A binder for this site on the archaeal ArnR1-like winged helix-turn-helix domain-containing protein had to settle against helices crowded with carboxylates, interspersed with lysines and arginines, and offering few nonpolar side chains. Burying such a surface costs hydration, which new interactions must repay. All structures and outcomes here were model-based predictions, untested by experiment.

Target sequence: MTRDRRSKLDLYADILEAIKEKSRKTHIVYKANLNFKRCEDYLQELKDNGLIKVKAHSPLQWDVTEKGKEFLEKYDQLRDLLPR

Starting nanobody, numbered sequentially like the target: EVQLVESGGGLVQPGGSLRLSCVGSGRSLGNSSPGWYRQAPGQEPEFLARIYYLDTTKYADSVKGRFTISRDLAKSTVYLQMDYLKPEDTAVYYCNARRGWRGEDAWGQGTQVTVSS

Predicted complex (target, then binder):
């Protein structure tokens, strides 16, 4: 897909899931179907909102916080209430 | 992409128990909210249970108190413990897992459960 139609919440969920799989920027860009600039912007936003934290610096890696895990739980529960 | 394989179905007498397993491959089941559905011939699929990211569970009223969903993340496996089985529970049982933002689910091939005296 060459055009991204995800909401901000969908993008957050995809990024958080990618981080839990493998916390490297190139992996996150690939799995969340982003470009590097968008990925950096979203990672900063997630960090600022407390959904992720820095795990390591060489190379840069992130962990999903407890708040980020709560986000994923509520996101999936919300999807159960909405039409597909 | 996740691929799902159910097992543990079979023939059981009323009042009996079965434990269904669903093994995921490719993607971790910890990054999806796996669930169980069943379908009897000529009927629409029926939702049974789902386990969410933080292990919160949801059950259909028809099975609440008799069925228990659980998972083992290390084995990439989700389970459905079915107790006090009734003939009305006879169906093909499917596990499902959520996929990304599009809402497309992955489904297993199904496992037959038959409850008869």
């Amino acid at each position: 897909m060459t055009r991204d139609r995800r909401s901000k919440l969908d993008l957050y969920a995809d990024i958080l899931e990618a981080i839990k799989e493998k916390s490297r920027k190139t992996h996150i860009v690939y799995k969340a179907n982003l470009n590097f600039k968008r990925c950096e912007d979203y990672l900063q936003e997630l960090k600022d909102n407390g959904l992720i934290k820095v795990k390591a610096h060489s190379p840069l890696q992130w962990d999903v916080t407890e708040k980020g895990k709560e986000f994923l739980e509520k996101y999936d529960q919300l999807r159960d209430l909405l039409p597909r | 992409e996740v691929q799902l394989v159910e097992s543990g179905g079979g023939l059981v007498q009323p009042g009996g128990s079965l434990r269904l397993s669903c093994v995921g491959s490719g993607r971790s089941l910890g990054n999806s909210s796996p669930g169980w559905y069943r379908q009897a011939p000529g009927q629409e699929p029926e939702f049974l249970a789902r386990i969410y990211y933080l292990d919160t569970t949801k059950y259909a009223d028809s099975v609440k108190g008799r069925f228990t969903i659980s998972r083992d993340l290390a084995k990439s496996t989700v389970y459905l413990q079915m107790d006090y089985l009734k003939p009305e529970d006879t169906a093909v049982y499917y596990c499902n897992a959520r996929r990304g933002w599009r809402g497309e689910d992955a489904w297993g091939q199904g496992t037959q459960v038959t409850v008869s005296s």

Edits were made only in the binder, each time to the best design so far, the incumbent. Initially, the binder's CDR2 lay along the target helix spanning Lys69 to Asp80, while CDR3 reached target Asp10, Asp80 and Arg84.

The binder with alanine in place of Ser28, aspartate in place of Asn31, phenylalanine in place of Gly100 and isoleucine in place of Arg102 was a weaker predicted hit than the starting design. These CDR1 and CDR3 positions had made fleeting contact at most. The variant could not be placed reliably, leaving the loss unexplained.

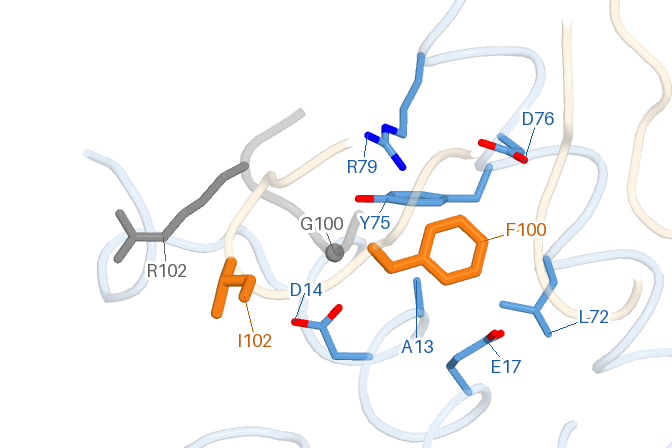
Phe100 and Ile102 with target Asp14, Glu17 and Arg79; close-ups show old side chains in gray, new ones in orange and target residues in blue. Here and below, any dashes link polar atoms that lie close in one sampled model; a bond that most other predictions lack is treated as absent in the text.

Introducing valine in place of Leu54, leucine in place of both Arg98 and Arg99, and methionine in place of Gly103 lowered predicted affinity. Leu54 had rested against target Lys69 and Glu73, and Arg98 had paired with target Asp80. No dependable pose emerged, though removing positive charge beside an acidic surface may have contributed.

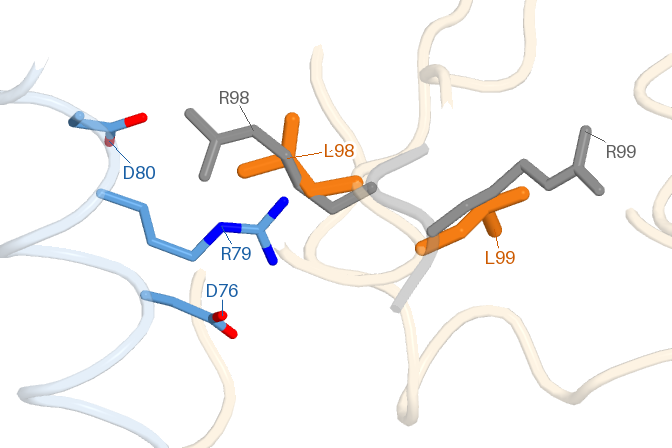
Leu98 and Leu99, overlaid on the earlier pose, with target Asp76, Arg79 and Asp80.

Glutamate in place of both Lys58 and Asp105 gave a worse binder in the prediction. Lys58 had grazed target Asp80, and Asp105 had formed a salt bridge with target Arg84. The new geometry was uncertain, but a carboxylate at 58 could have repelled Asp80.

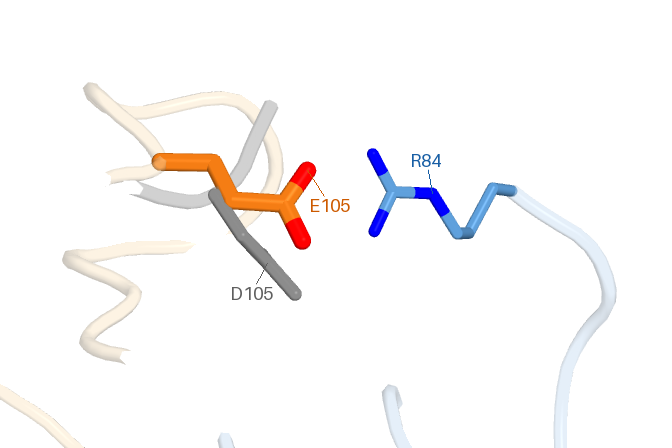
Glu105, overlaid on the earlier pose, with target Arg84.

According to the structural model, leucine in place of Tyr53 increased binding, and this variant became the incumbent. The CDR2 leucine kept tyrosine's contacts with target Lys20, Lys69 and Leu72, giving up hydrogen bonds to Lys20 and Glu73. A compact aliphatic group may have fitted better among the leucine and lysine stems. Binder Asn31 also came against target Lys20.

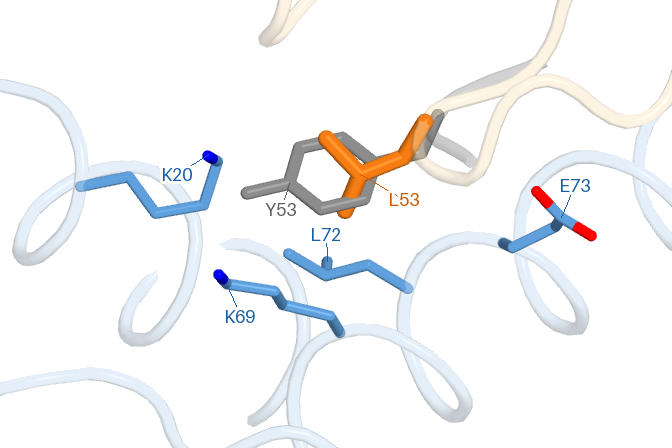
Leu53 with target Lys20, Lys69, Leu72 and Glu73.

With phenylalanine in place of Gly100, now alone, the complex was expected to form about as readily. The ring met target Glu17, which glycine had only brushed, and binder Trp101 reached target Asp14. The added contact brought no clear benefit, and the edit was set aside.

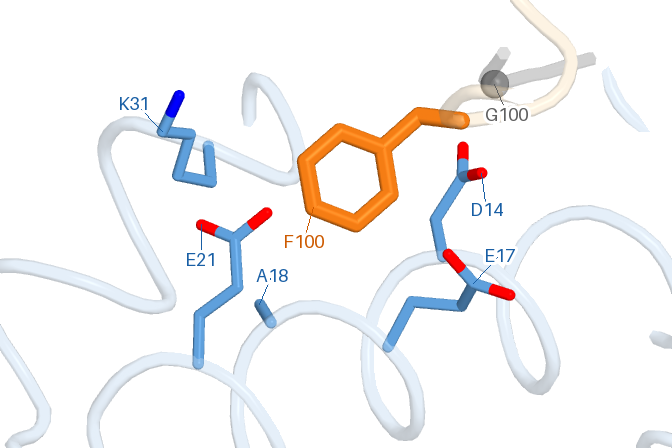
Phe100 with target Asp14, Glu17 and Glu21.

With proline in place of Ser33, predicted binding was roughly maintained, and the incumbent stood. This CDR1 position exchanged a hydrogen bond to target Asp76 for simple packing against it, suggesting that the hydroxyl was dispensable. Binder Arg102 gained a hydrogen bond to the target backbone while Arg98 lost one.

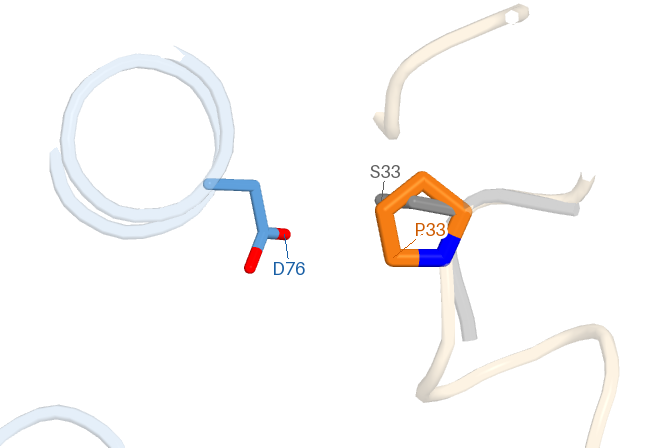
Pro33 with target Asp76.

The binder with phenylalanine in place of Gly100 and arginine in place of Trp101 was a stronger predicted hit, and both edits were kept. Tryptophan had lain against target Arg6 and Asp10; arginine formed salt bridges with Asp10 and Asp14 and a hydrogen bond to Tyr75. Phe100 now nestled against target Glu17, Leu72 and Asp76, although binder Arg50 and Asp105 lost their salt bridges. Since phenylalanine alone had been neutral, the gain seemed to require the arginine, either for its charge or for letting the ring reseat.

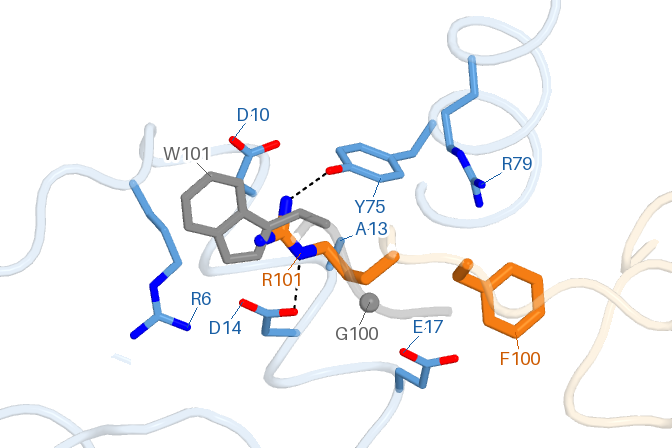
Arg101 and Phe100 with target Asp10, Asp14, Glu17 and Tyr75.

Introducing glycine in place of Asp55 and arginine in place of Lys58 raised predicted affinity, and both were carried forward. Arg58 lay against target Asp80 more firmly than lysine had. Position 55 still only skimmed target Glu73, but no longer brought a like charge near it. Either CDR2 edit could have helped.

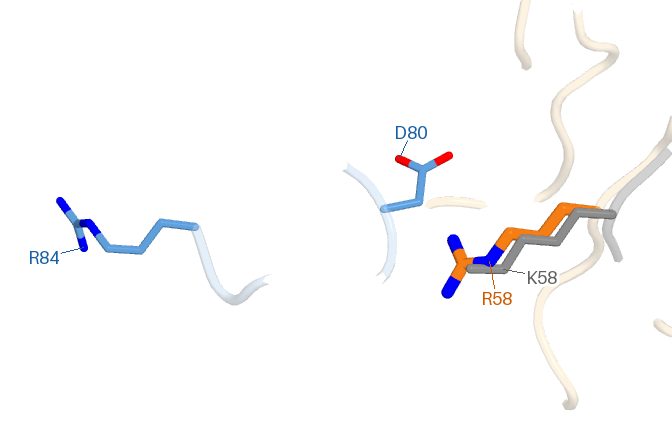
Arg58 with target Asp80 and Arg84.

Valine in place of Tyr52 and glutamine in place of Leu54 made a far worse predicted binder. Tyr52 had spanned target Glu73, Asp76, Gln77 and Asp80, hydrogen bonding to the last, while Leu54 covered Lys69, Glu70 and Glu73. No pose was trustworthy, but the edits plausibly stripped away much of CDR2's grip on the helix.

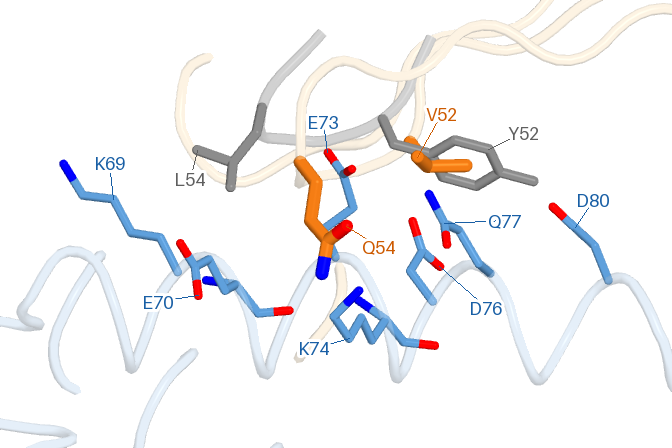
Val52 and Gln54, overlaid on the earlier pose, with target Lys69, Glu73, Gln77 and Asp80.

In the structural model, tryptophan in place of Tyr52 with proline in place of Gly55 sharply decreased binding. The variant's placement was again unresolved. Tryptophan lacked the hydroxyl that had reached target Asp80, and proline could have strained the loop beside target Glu73; the two effects were inseparable.

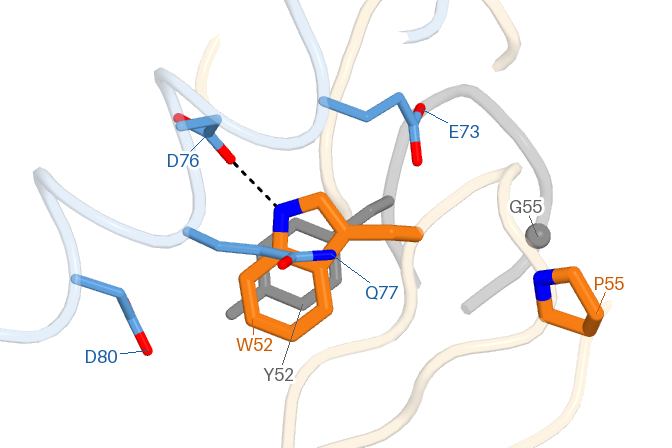
Trp52 and Pro55 with target Glu73, Asp76, Gln77 and Asp80.

With arginine in place of Ser33, glutamine in place of Arg58, serine in place of Arg101 and tyrosine in place of Arg102, the complex was expected to form less readily. Arg33 bridged to target Glu17 and Asp76 but sat near the like-charged Arg79, and Gln58 loosened from Asp80. Positions 101 and 102 kept some contact yet lost their salt bridges to target Asp10 and Asp14, perhaps outweighing the new ones.

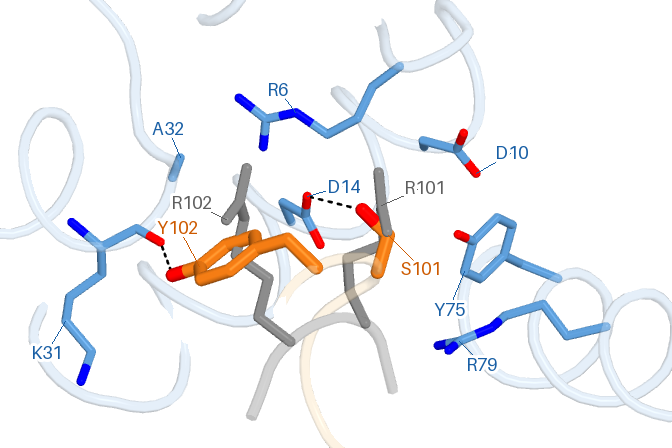
Ser101 and Tyr102 with target Asp10, Asp14 and Lys31.

With arginine in place of Leu53, serine in place of Thr56, tyrosine in place of Arg58 and serine in place of Arg99, predicted binding was greatly reduced. The pose shifted. Arg53 paired with target Glu17 and Asp76 but abandoned the Leu72 patch and approached the positive Lys20. Ser56 added a hydrogen bond to target Gln77, Tyr58 met Asp80 and Leu81, and Ser99 lost the bridges to Glu17 and Glu21. New polar contacts apparently did not repay the disruption.

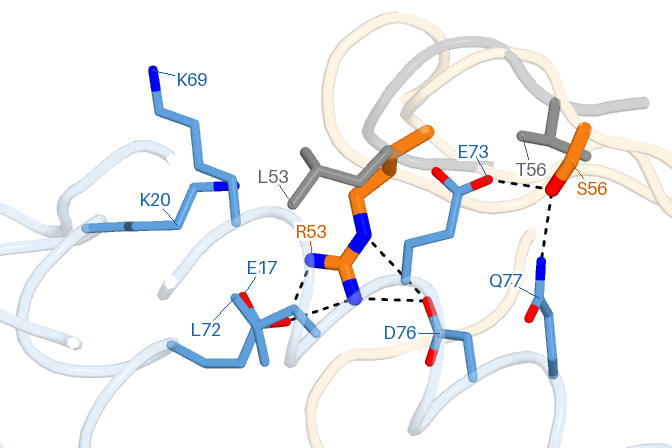
Arg53 and Ser56 with target Glu17, Lys20, Leu72, Asp76 and Gln77.

The binder with glycine in place of Ser32, asparagine in place of Pro34, serine in place of Thr56 and asparagine in place of Glu104 was a stronger computed hit and became the incumbent. Only position 56 touched the target steadily, with serine hydrogen bonding to Glu73 and Gln77 where threonine had reached just Glu73. Binder Arg102 gained a bridge to target Glu21. The other edits might have acted through loop shape or reduced negative charge.

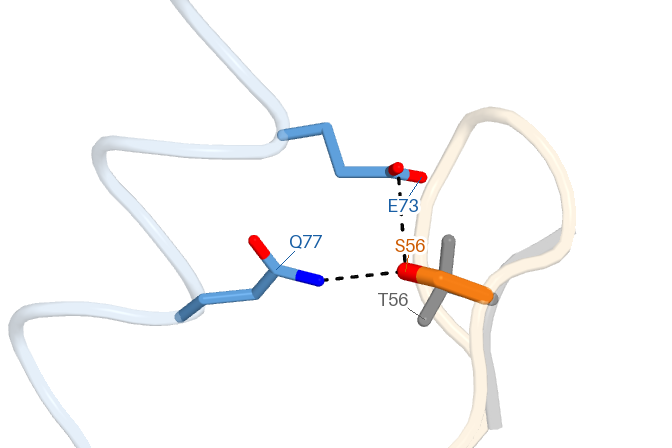
Ser56 with target Glu73 and Gln77.

Introducing methionine in place of Arg50 and alanine in place of Ser56 lowered predicted affinity. Alanine forfeited both hydrogen bonds, to target Glu73 and Gln77, and methionine lost arginine's marginal contact with Asp80. Binder Arg101 and Arg102 also shed polar contacts, so the cost could not be assigned to the hydroxyl alone.

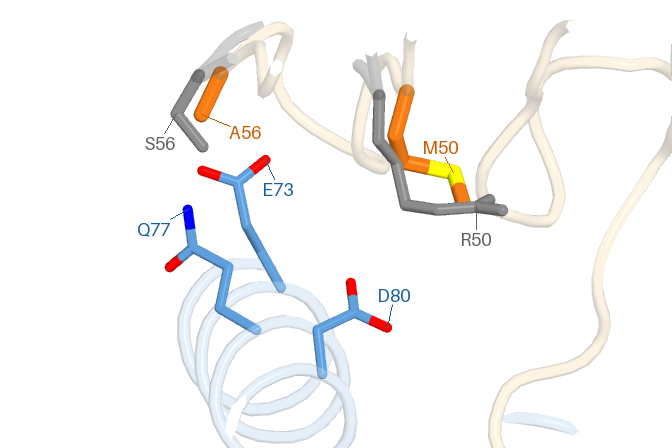
Ala56 and Met50 with target Glu73, Gln77 and Asp80.

Aspartate in place of Asn31 and glycine in place of Arg99 brought essentially no change in predicted binding, and the incumbent remained. Position 31 stayed peripheral. Gly99 lost the bridges to target Glu17 and Glu21 but retained a backbone hydrogen bond to Arg79. Perhaps in compensation, binder Arg101 switched from target Asp10 to Glu17, and Arg50 paired again with Asp80.

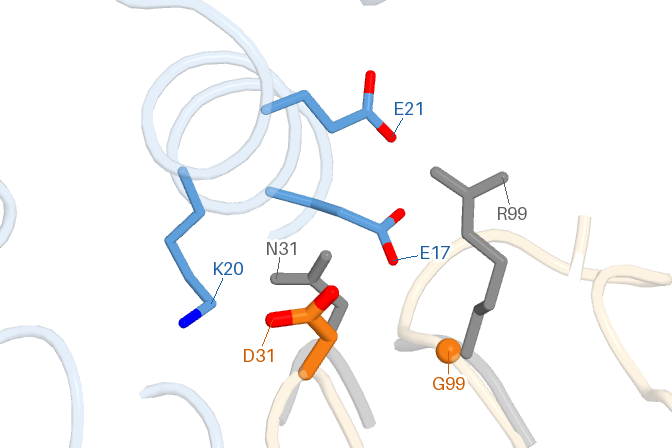
Gly99 and Asp31 with target Glu17, Lys20 and Glu21.

According to the model, glycine in place of Arg99 with glutamate in place of Asp105 increased binding, and both were adopted. Gly99 again kept only its backbone bond to target Arg79, as binder Arg101 left Asp10 and Arg50 regained Asp80. Neither residue at 105 touched the target steadily, so the contacts did not explain the advantage over the preceding variant.

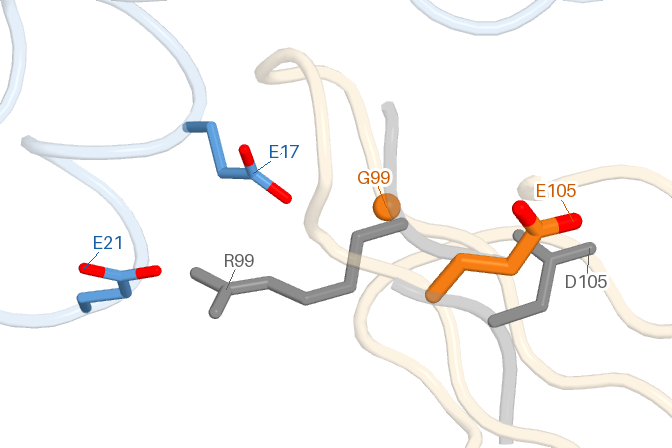
Gly99 and Glu105 with target Glu17 and Glu21.

With serine in place of Leu54, the complex was expected to form less readily. Serine hydrogen bonded to target Glu73 but surrendered leucine's packing across Lys69, Glu70 and Glu73, and neighboring Leu53 and Gly55 lost their backbone bonds to Glu73. Leucine probably both covered these side-chain stems and steadied the loop.

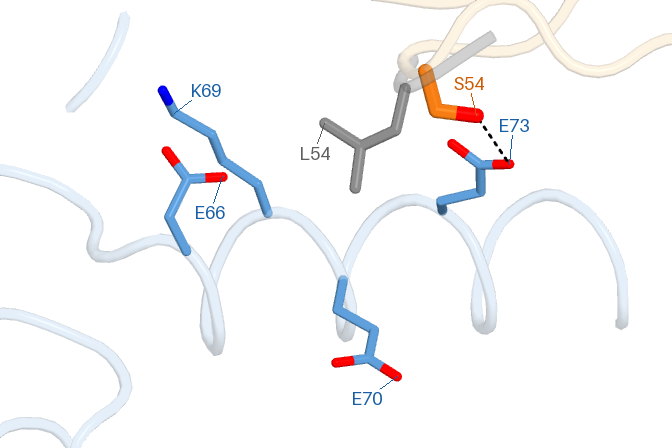
Ser54 with target Lys69, Glu70 and Glu73.

With aspartate in place of Tyr52, predicted binding was greatly reduced. No credible pose remained, but the edit removed the ring lying along the helix and put a carboxylate where tyrosine had faced target Glu73, Asp76 and Asp80. Lost packing and repulsion were both likely causes.

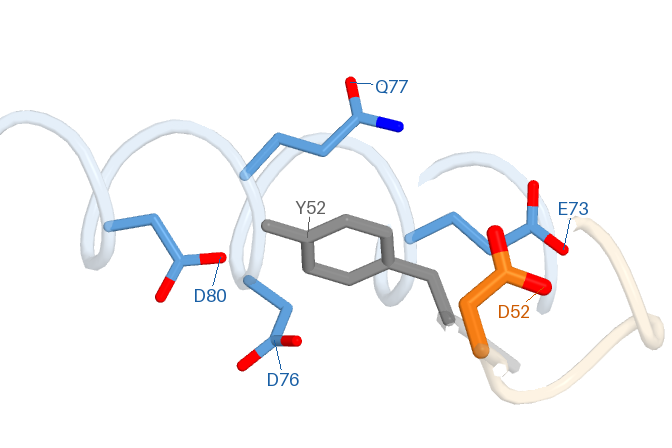
Asp52 with target Glu73, Asp76, Gln77 and Asp80.

The best design overall was the incumbent that had acquired Gly99 and Glu105, predicted to bind far better than the start and with a confidently modelled interface.

Final sequence: EVQLVESGGGLVQPGGSLRLSCVGSGRSLGNGSNGWYRQAPGQEPEFLARIYLLGSTRYADSVKGRFTISRDLAKSTVYLQMDYLKPEDTAVYYCNARGFRRGNEAWGQGTQVTVSS

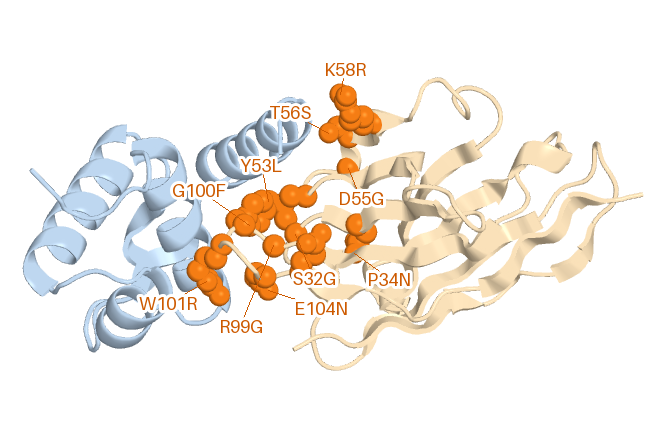
The final complex, with the target pale blue, the binder pale orange and side chains differing from the start as orange spheres.

The predictions favored a CDR2 that covered the target helix with carbon while supplying hydrogen bond donors to its polar groups. That meant tyrosine at binder position 52, reaching target Asp80; leucines at 53 and 54, against Lys69, Leu72 and Glu73; and, less certainly, a small hydroxyl at 56 for Glu73 and Gln77. In CDR3 they favored phenylalanine at 100, against target Leu72, together with arginine at 101, which finally paired with Glu17 and Glu21. Binder Arg98 and Arg50 supplied further charge near target Asp80, whereas position 99 needed only its backbone.

The predictions disfavored replacing Tyr52, which fared far worse in every variant tried, and trading Leu54 for a small polar residue. Variants that put a charge at 53, an acid at 58, or removed arginine from 98 or 101 also lost ground, though always alongside other edits. Extra salt bridges were no guarantee of better predicted binding, particularly where they displaced packing or brought arginine near the target's own positive charges.